Q: The lone histidine of this bacterial acyl carrier protein sits on a helix, at the site where an antibody Fv is modelled to bind.

The target is: MTNIEKYNNAFVEVFGVEIAVLDDGFSKDSVDAWDSVHQLNIIALLEESLDIMFDPEDIMEFTSYGKGREILKKYDVEL

The starting Fv is: VH: QVQLVQSGAEVKKPGASVKVSCKAFGYSFILFTIHWVRQAPGQGLEWVGWILAYDGDTNYAQKFQGRVTMTRDTSISTAYMELSRLRSDDTAVYYCARGFPLRTEFDIWGQGTMVTVSS VL: DIQMTQSPSSVSASVGDRVTIACRASESITNGVNWYQQRPGKAPQLLIYANTKLQSGVPSRFSGSGSGTDFTLTINSLQPEDFATYYCQQGDDGRLTFGGGTKLEIK

Numbering each chain sequentially, how do they meet?

A: All structures and binding effects here are computed, and none is measured. VH Leu102 rests against that histidine, target His38, and neighbouring Val37. VH Leu31 covers a largely nonpolar patch around target Leu40, Ile43, Ala44 and Ile59. At its acidic rim, VH Ser28 hydrogen-bonds to target Glu47, and VH Arg98 forms a salt bridge with target Glu48. This design is the initial baseline.

Q: What happens with methionine in place of VH Leu52?

A: The variant ranks lower. The leucine, in CDR-H2, leans on target Leu40. A more flexible side chain may fit there less snugly, though the variant has no reliable pose to show it.

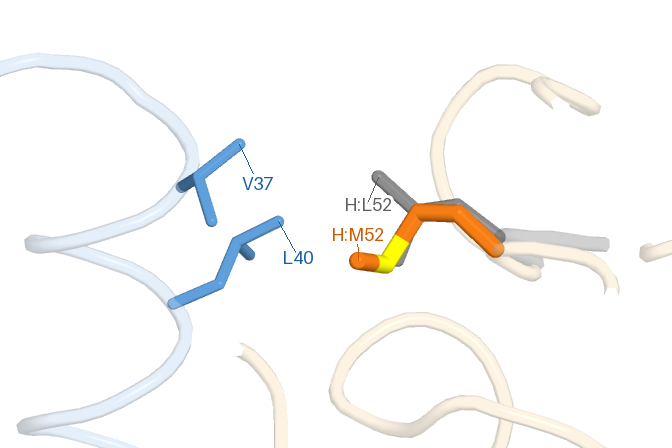
Methionine (orange) in place of VH Leu52 (gray), with target Val37 and Leu40 (blue). The close-ups each come from a single predicted structure, whose polar contacts are dashed; the discussion ignores those that don't recur across predictions.

Q: And phenylalanine in place of VH Ser28, with valine in place of VH Leu31?

A: That pair comes out far behind in the prediction. In CDR-H1, phenylalanine lacks serine's hydroxyl for bonding to target Glu47, and valine offers the nonpolar patch a shorter side chain. The new geometry is uncertain, and this variant cannot separate the effects.

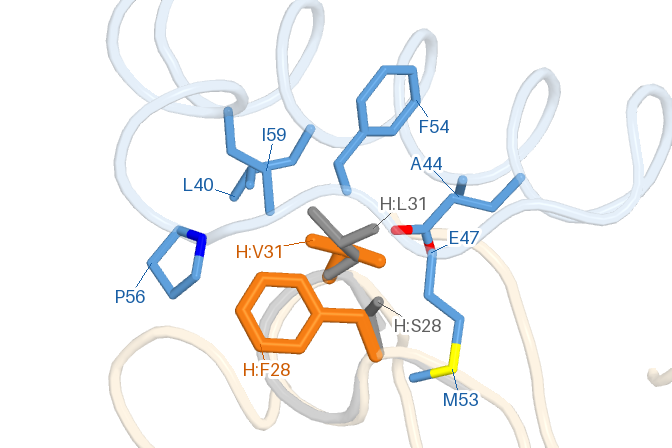
Phenylalanine and valine in place of VH Ser28 and Leu31, near target Leu40, Glu47 and Ile59.

Q: In CDR-H3, what about valine in place of VH Pro101 and arginine in place of VH Leu102?

A: They are predicted to weaken binding greatly. The proline touches target Asn41 and shares a backbone hydrogen bond with it, while the leucine covers target Val37 and His38. A charge may suit that surface poorly, but the new contacts are unresolved.

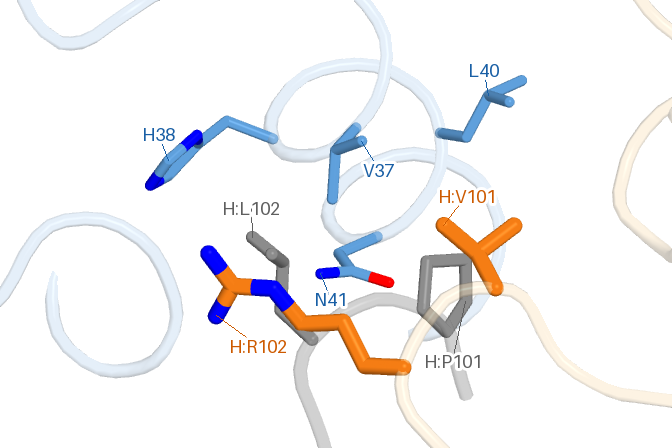
Valine and arginine in place of VH Pro101 and Leu102, near target Val37, His38 and Asn41.

Q: How does methionine in place of VH Leu102 fare?

A: It is predicted to bind worse, with no dependable pose. Since methionine is also nonpolar, leucine's branched shape probably matters against target Val37 and His38.

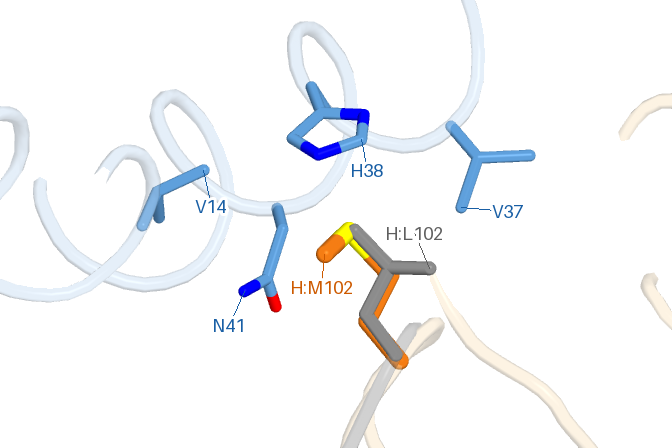
Methionine in place of VH Leu102, beside target Val37 and His38.

Q: What about asparagine in place of VH Ser28, with valine in place of VH Leu31?

A: This ranks far higher and becomes the baseline. Asparagine keeps the hydrogen bond to target Glu47, lies against that residue, and also bonds to the backbone of target Phe54. Valine holds target Ile43, Ala44 and Ile59 while releasing Leu40 and Glu47, and VH Phe32 now reaches target Glu48. Neither swap earns sole credit, but the earlier pair shares this valine, which points to phenylalanine as its problem.

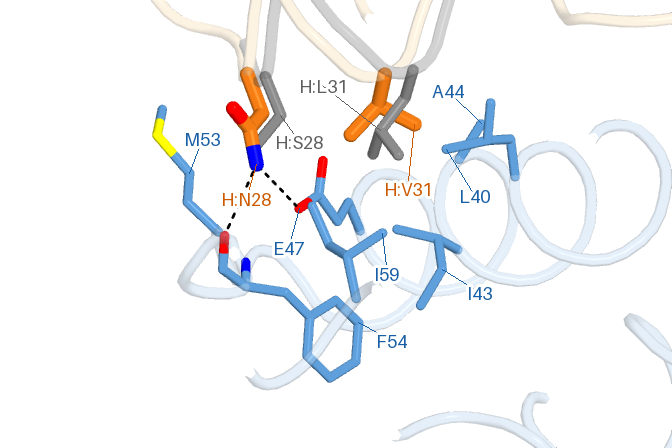
Asparagine and valine in place of VH Ser28 and Leu31, near target Ile43, Glu47 and Phe54.

Q: And tryptophan in place of VH Val31, plus leucine in place of VH Pro101?

A: Together they are predicted to destabilize the complex severely. Valine fits among target Ile43, Ala44 and Ile59, and proline against target Leu40 and Asn41. Larger residues could crowd either spot, though their placement is uncertain.

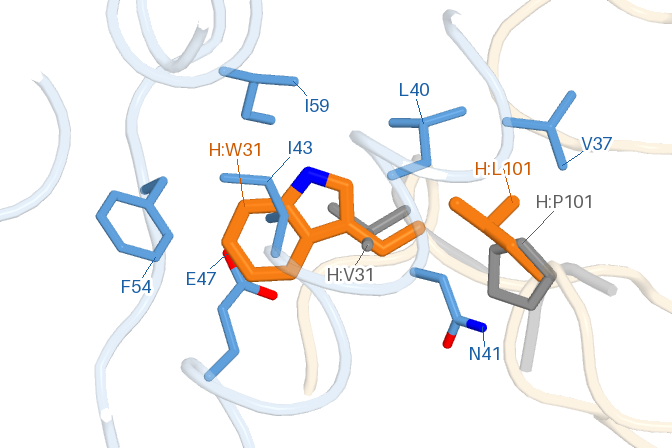
Tryptophan and leucine in place of VH Val31 and Pro101, overlaid on the baseline pose near target Asn41, Ile43 and Ile59.

Q: What comes of isoleucine in place of VH Leu52 and valine in place of VH Phe100?

A: The variant comes out behind in the prediction. Isoleucine only grazes target Leu40 and Val37. The phenylalanine spans target Ala44, Leu45 and Glu48, whereas valine meets Asn41 instead, and the VH Arg98 salt bridge disappears. New contacts elsewhere, including VH Ile30 with target Pro56, apparently do not compensate.

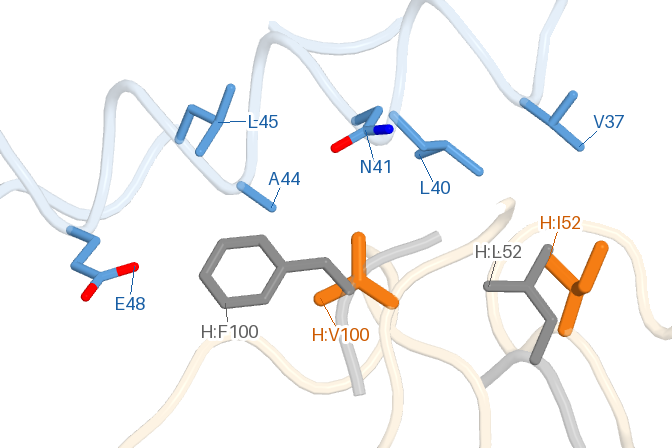
Isoleucine and valine in place of VH Leu52 and Phe100, near target Leu40, Leu45 and Glu48.

Q: How about aspartate in place of VH Tyr27 and methionine in place of VH Val31?

A: Predicted binding is much worse, and no clear pose emerges. The tyrosine merely brushes target Met53, but aspartate brings negative charge toward an acidic target. Methionine may also be too long for valine's patch.

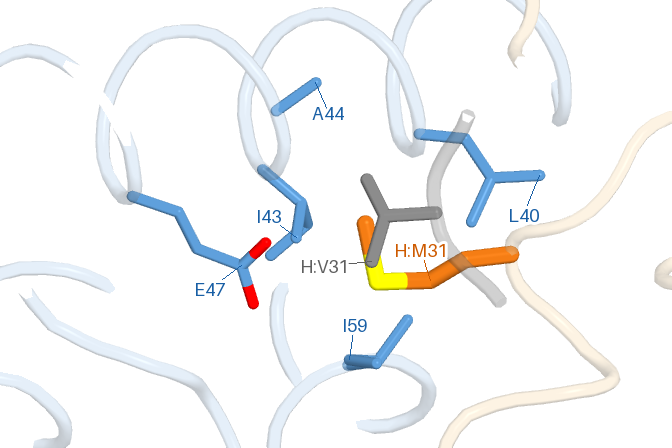
Methionine in place of VH Val31, near target Ile43, Ala44 and Ile59.

Q: And tyrosine in place of VH Ile30, with leucine in place of VH Tyr54?

A: That ranks far lower. The original residues lie against target Ile59 and Leu40, respectively. Reshaping both may spoil the nonpolar fit, but there is no trustworthy structure to check.

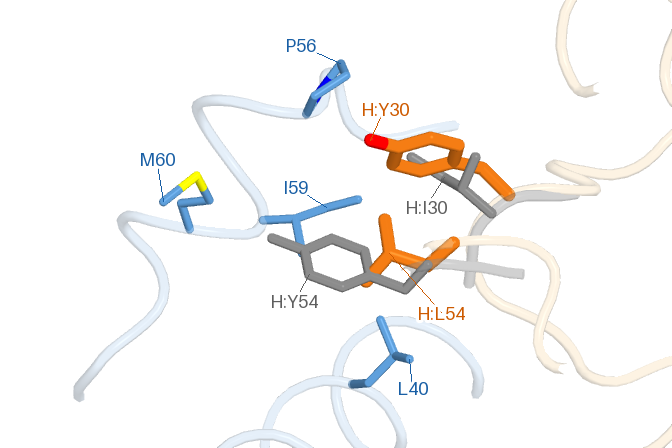
Tyrosine and leucine in place of VH Ile30 and Tyr54, near target Leu40, Ile59 and Met60.

Q: What about phenylalanine in place of VH Tyr54 and asparagine in place of VH Leu102?

A: They are predicted to weaken binding sharply. Phenylalanine retains a ring for target Leu40, whereas asparagine makes the partner of target Val37 and His38 polar. The latter seems the likelier cause, though the pose is unsettled.

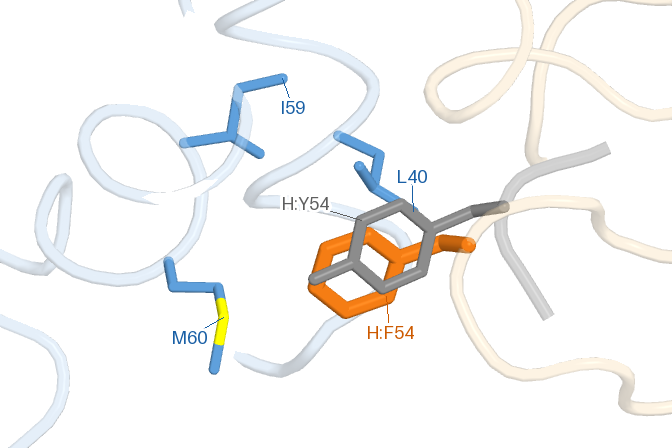
Phenylalanine in place of VH Tyr54, near target Leu40, Ile59 and Met60.

Q: How do leucine in place of VH Ile30 and tyrosine in place of VH Arg98 do?

A: They fall far behind in the prediction. Tyrosine cannot reproduce the salt bridge to target Glu48, and leucine changes the shape offered to target Ile59. With the new contacts unknown, either could matter.

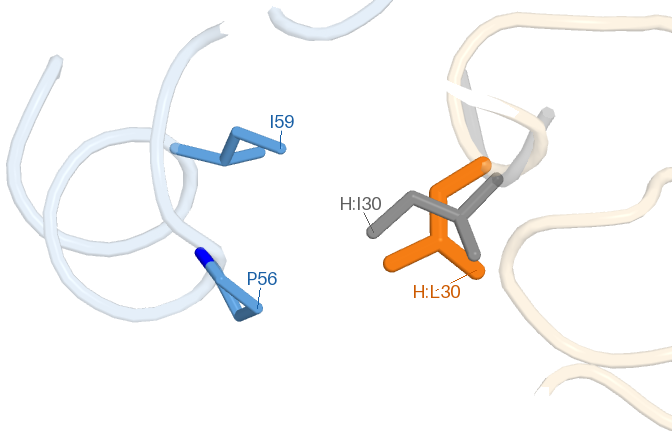
Leucine in place of VH Ile30, overlaid on the baseline pose near target Pro56 and Ile59.

Q: And isoleucine in place of VH Tyr27, with arginine in place of VH Leu102?

A: This ranks much lower, without a reliable pose. The tyrosine hardly meets the target, so losing leucine's fit on target Val37 and His38 is a plausible cause, although tyrosine could also support its own loop.

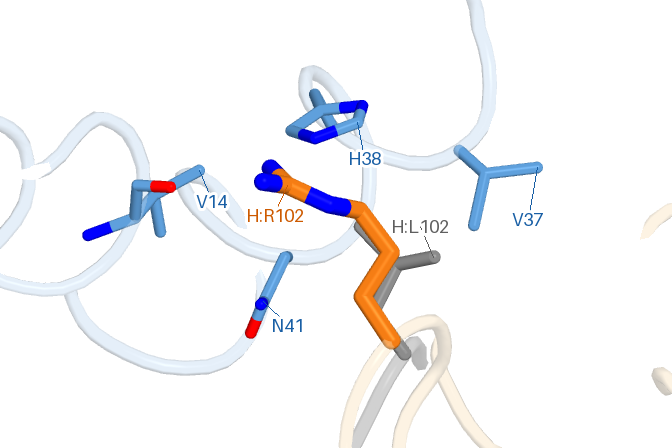
Arginine in place of VH Leu102, overlaid on the baseline pose near target Val37 and His38.

Q: What if arginine in place of VH Leu102 comes with leucine in place of VH Val31?

A: That is also predicted to bind far worse. It alters the partners of both target His38 and the patch around target Ile43, leaving the geometry uncertain. Every variant with this arginine fares badly, but always alongside another swap.

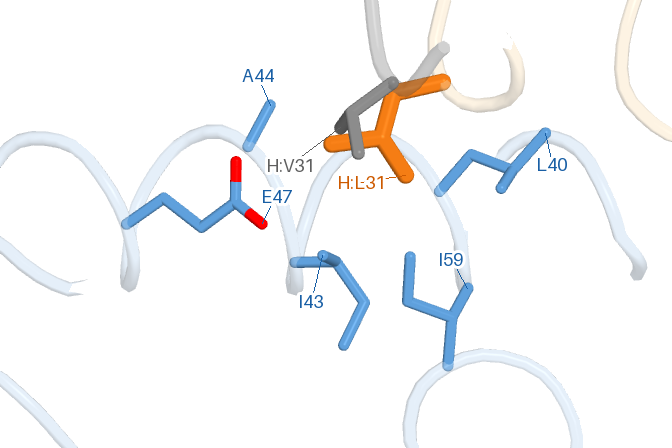
Leucine in place of VH Val31, near target Leu40, Ile43 and Ile59.

Q: What does threonine in place of VH Pro101 do?

A: It ranks about level, so proline stays. Threonine keeps the backbone hydrogen bond to target Asn41, trades packing on target Leu40 and Asn41 for Val37, and bonds to the backbone of target Val37 and Asn41. VH Phe32 loses touch with target Glu48. Gains and losses seem to cancel.

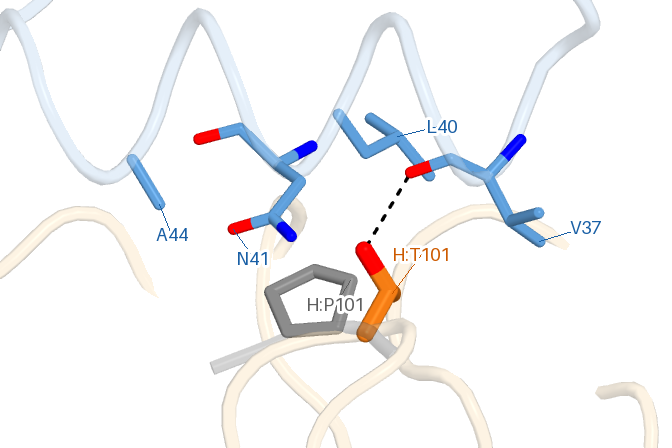
Threonine in place of VH Pro101, near target Val37, Leu40 and Asn41.

Q: And serine in place of VH Leu102?

A: It is predicted to destabilize the complex greatly. Serine gains a hydrogen bond to target Asn41 but gives up leucine's cover of target Val37 and His38. That packing appears to be worth much more than the polar contact.

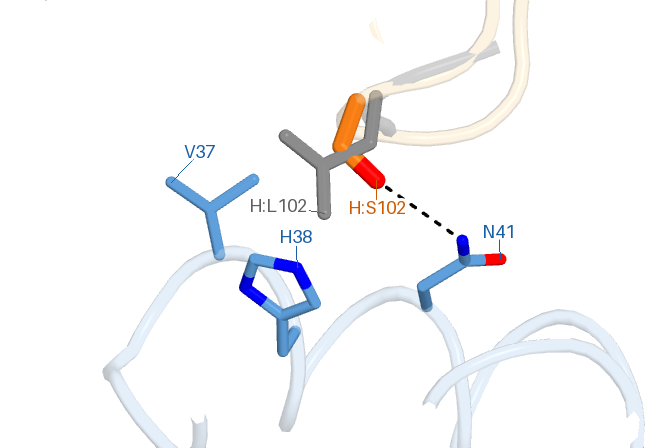
Serine in place of VH Leu102, beside target Val37, His38 and Asn41.

Q: What about serine in place of VH Asn28, with asparagine in place of VL Lys53?

A: The pair comes out ahead in the prediction and is carried forward. Serine bonds to target Glu47 through both side chain and backbone, though the link to target Phe54 goes. In CDR-L2, asparagine makes no lasting contact, and VH Arg103 takes over the lysine's salt bridge to target Glu13. VH Leu102 gains packing and a backbone hydrogen bond with target Asn41 as VH Pro101 loses that bond. The benefit may lie in this rearrangement and cannot be assigned to either swap.

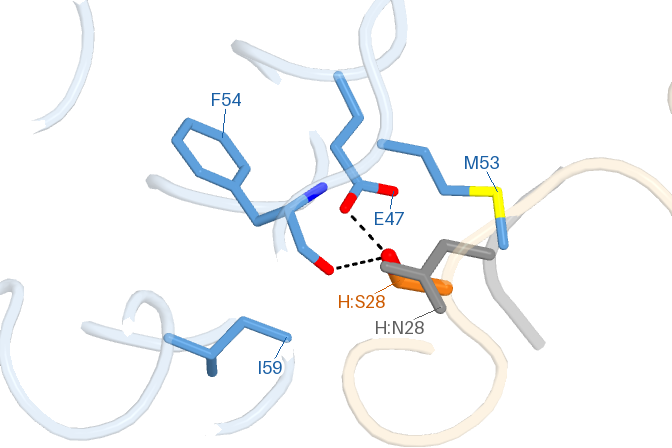
Serine in place of VH Asn28, near target Glu47, Met53 and Phe54.

Q: How does arginine in place of VH Phe32 fare?

A: It is predicted to strengthen binding and joins the baseline. Arginine keeps the contact with target Ala44 and adds a salt bridge to target Glu48, while VH Phe100 shifts from Glu48 to target Asn41. A nonpolar stem with a charged tip likely suits this border between greasy and acidic surfaces.

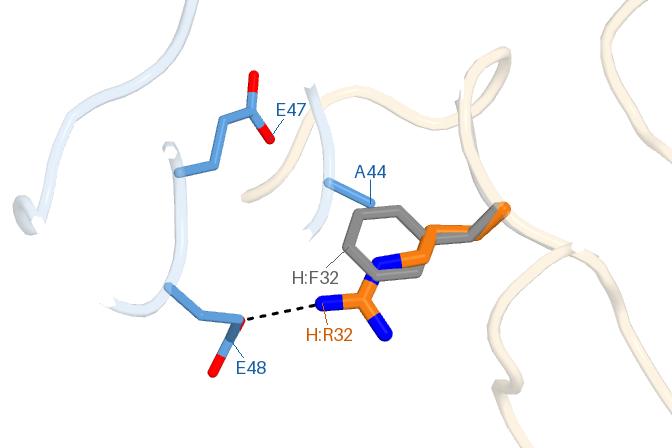
Arginine in place of VH Phe32, near target Ala44, Glu47 and Glu48.

Q: And methionine in place of VH Val31, with asparagine in place of VH Arg98?

A: The variant ranks far lower. Valine now nestles among target Leu40, Ile43, Ala44 and Ile59, where methionine may fit poorly, and asparagine lacks the charge to pair with target Glu48. No firm pose distinguishes these explanations.

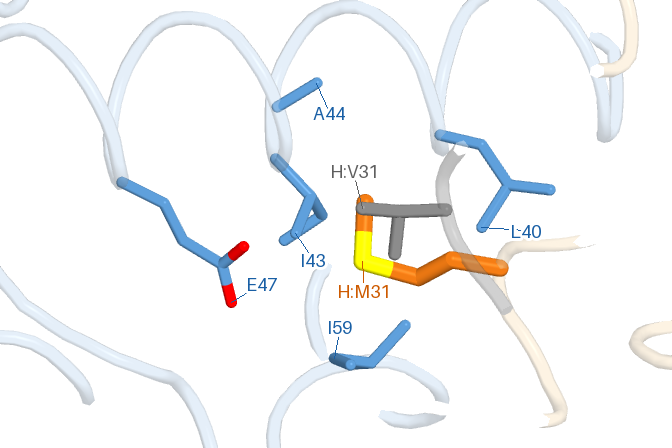
Methionine in place of VH Val31, near target Leu40, Ile43, Ala44 and Ile59.

Q: Which design ranks highest overall?

A: The one differing from the start by VH Val31, VH Arg32 and VL Asn53. It is predicted to bind far better than the start, with a confidently modelled interface, although VH Asp107 sits near the like charge of target Glu48.

Its sequence is: VH: QVQLVQSGAEVKKPGASVKVSCKAFGYSFIVRTIHWVRQAPGQGLEWVGWILAYDGDTNYAQKFQGRVTMTRDTSISTAYMELSRLRSDDTAVYYCARGFPLRTEFDIWGQGTMVTVSS VL: DIQMTQSPSSVSASVGDRVTIACRASESITNGVNWYQQRPGKAPQLLIYANTNLQSGVPSRFSGSGSGTDFTLTINSLQPEDFATYYCQQGDDGRLTFGGGTKLEIK

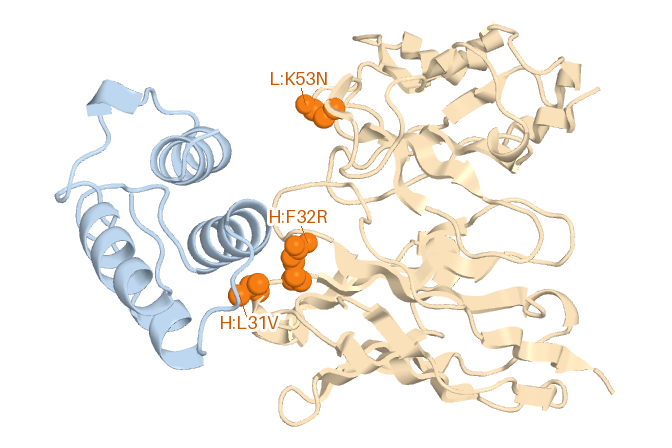
The whole final complex, with the target pale blue, the binder pale orange and side chains that differ from the start as orange spheres.

Q: So what does this target want from a binder?

A: The predictions favor fitted nonpolar packing with polar partners around it. At the centre, that means leucine at VH 102 against target Val37 and His38, and probably compact valine at VH 31 and an aromatic ring at VH 100. VH Ile30 covers target Ile59, while VH Leu52 and Tyr54 cover target Leu40. At the rim, they favor serine or asparagine at VH 28 for target Glu47, arginines at VH 32 and 98 for target Glu48, and a positive partner for target Glu13. VH 101 accepts proline or threonine.

They disfavor methionine at VH 52, methionine or serine at VH 102, and phenylalanine at VH 28. Larger residues at VH 31, arginine at VH 102 and loss of VH Arg98 also look best avoided, though that evidence comes only from paired swaps.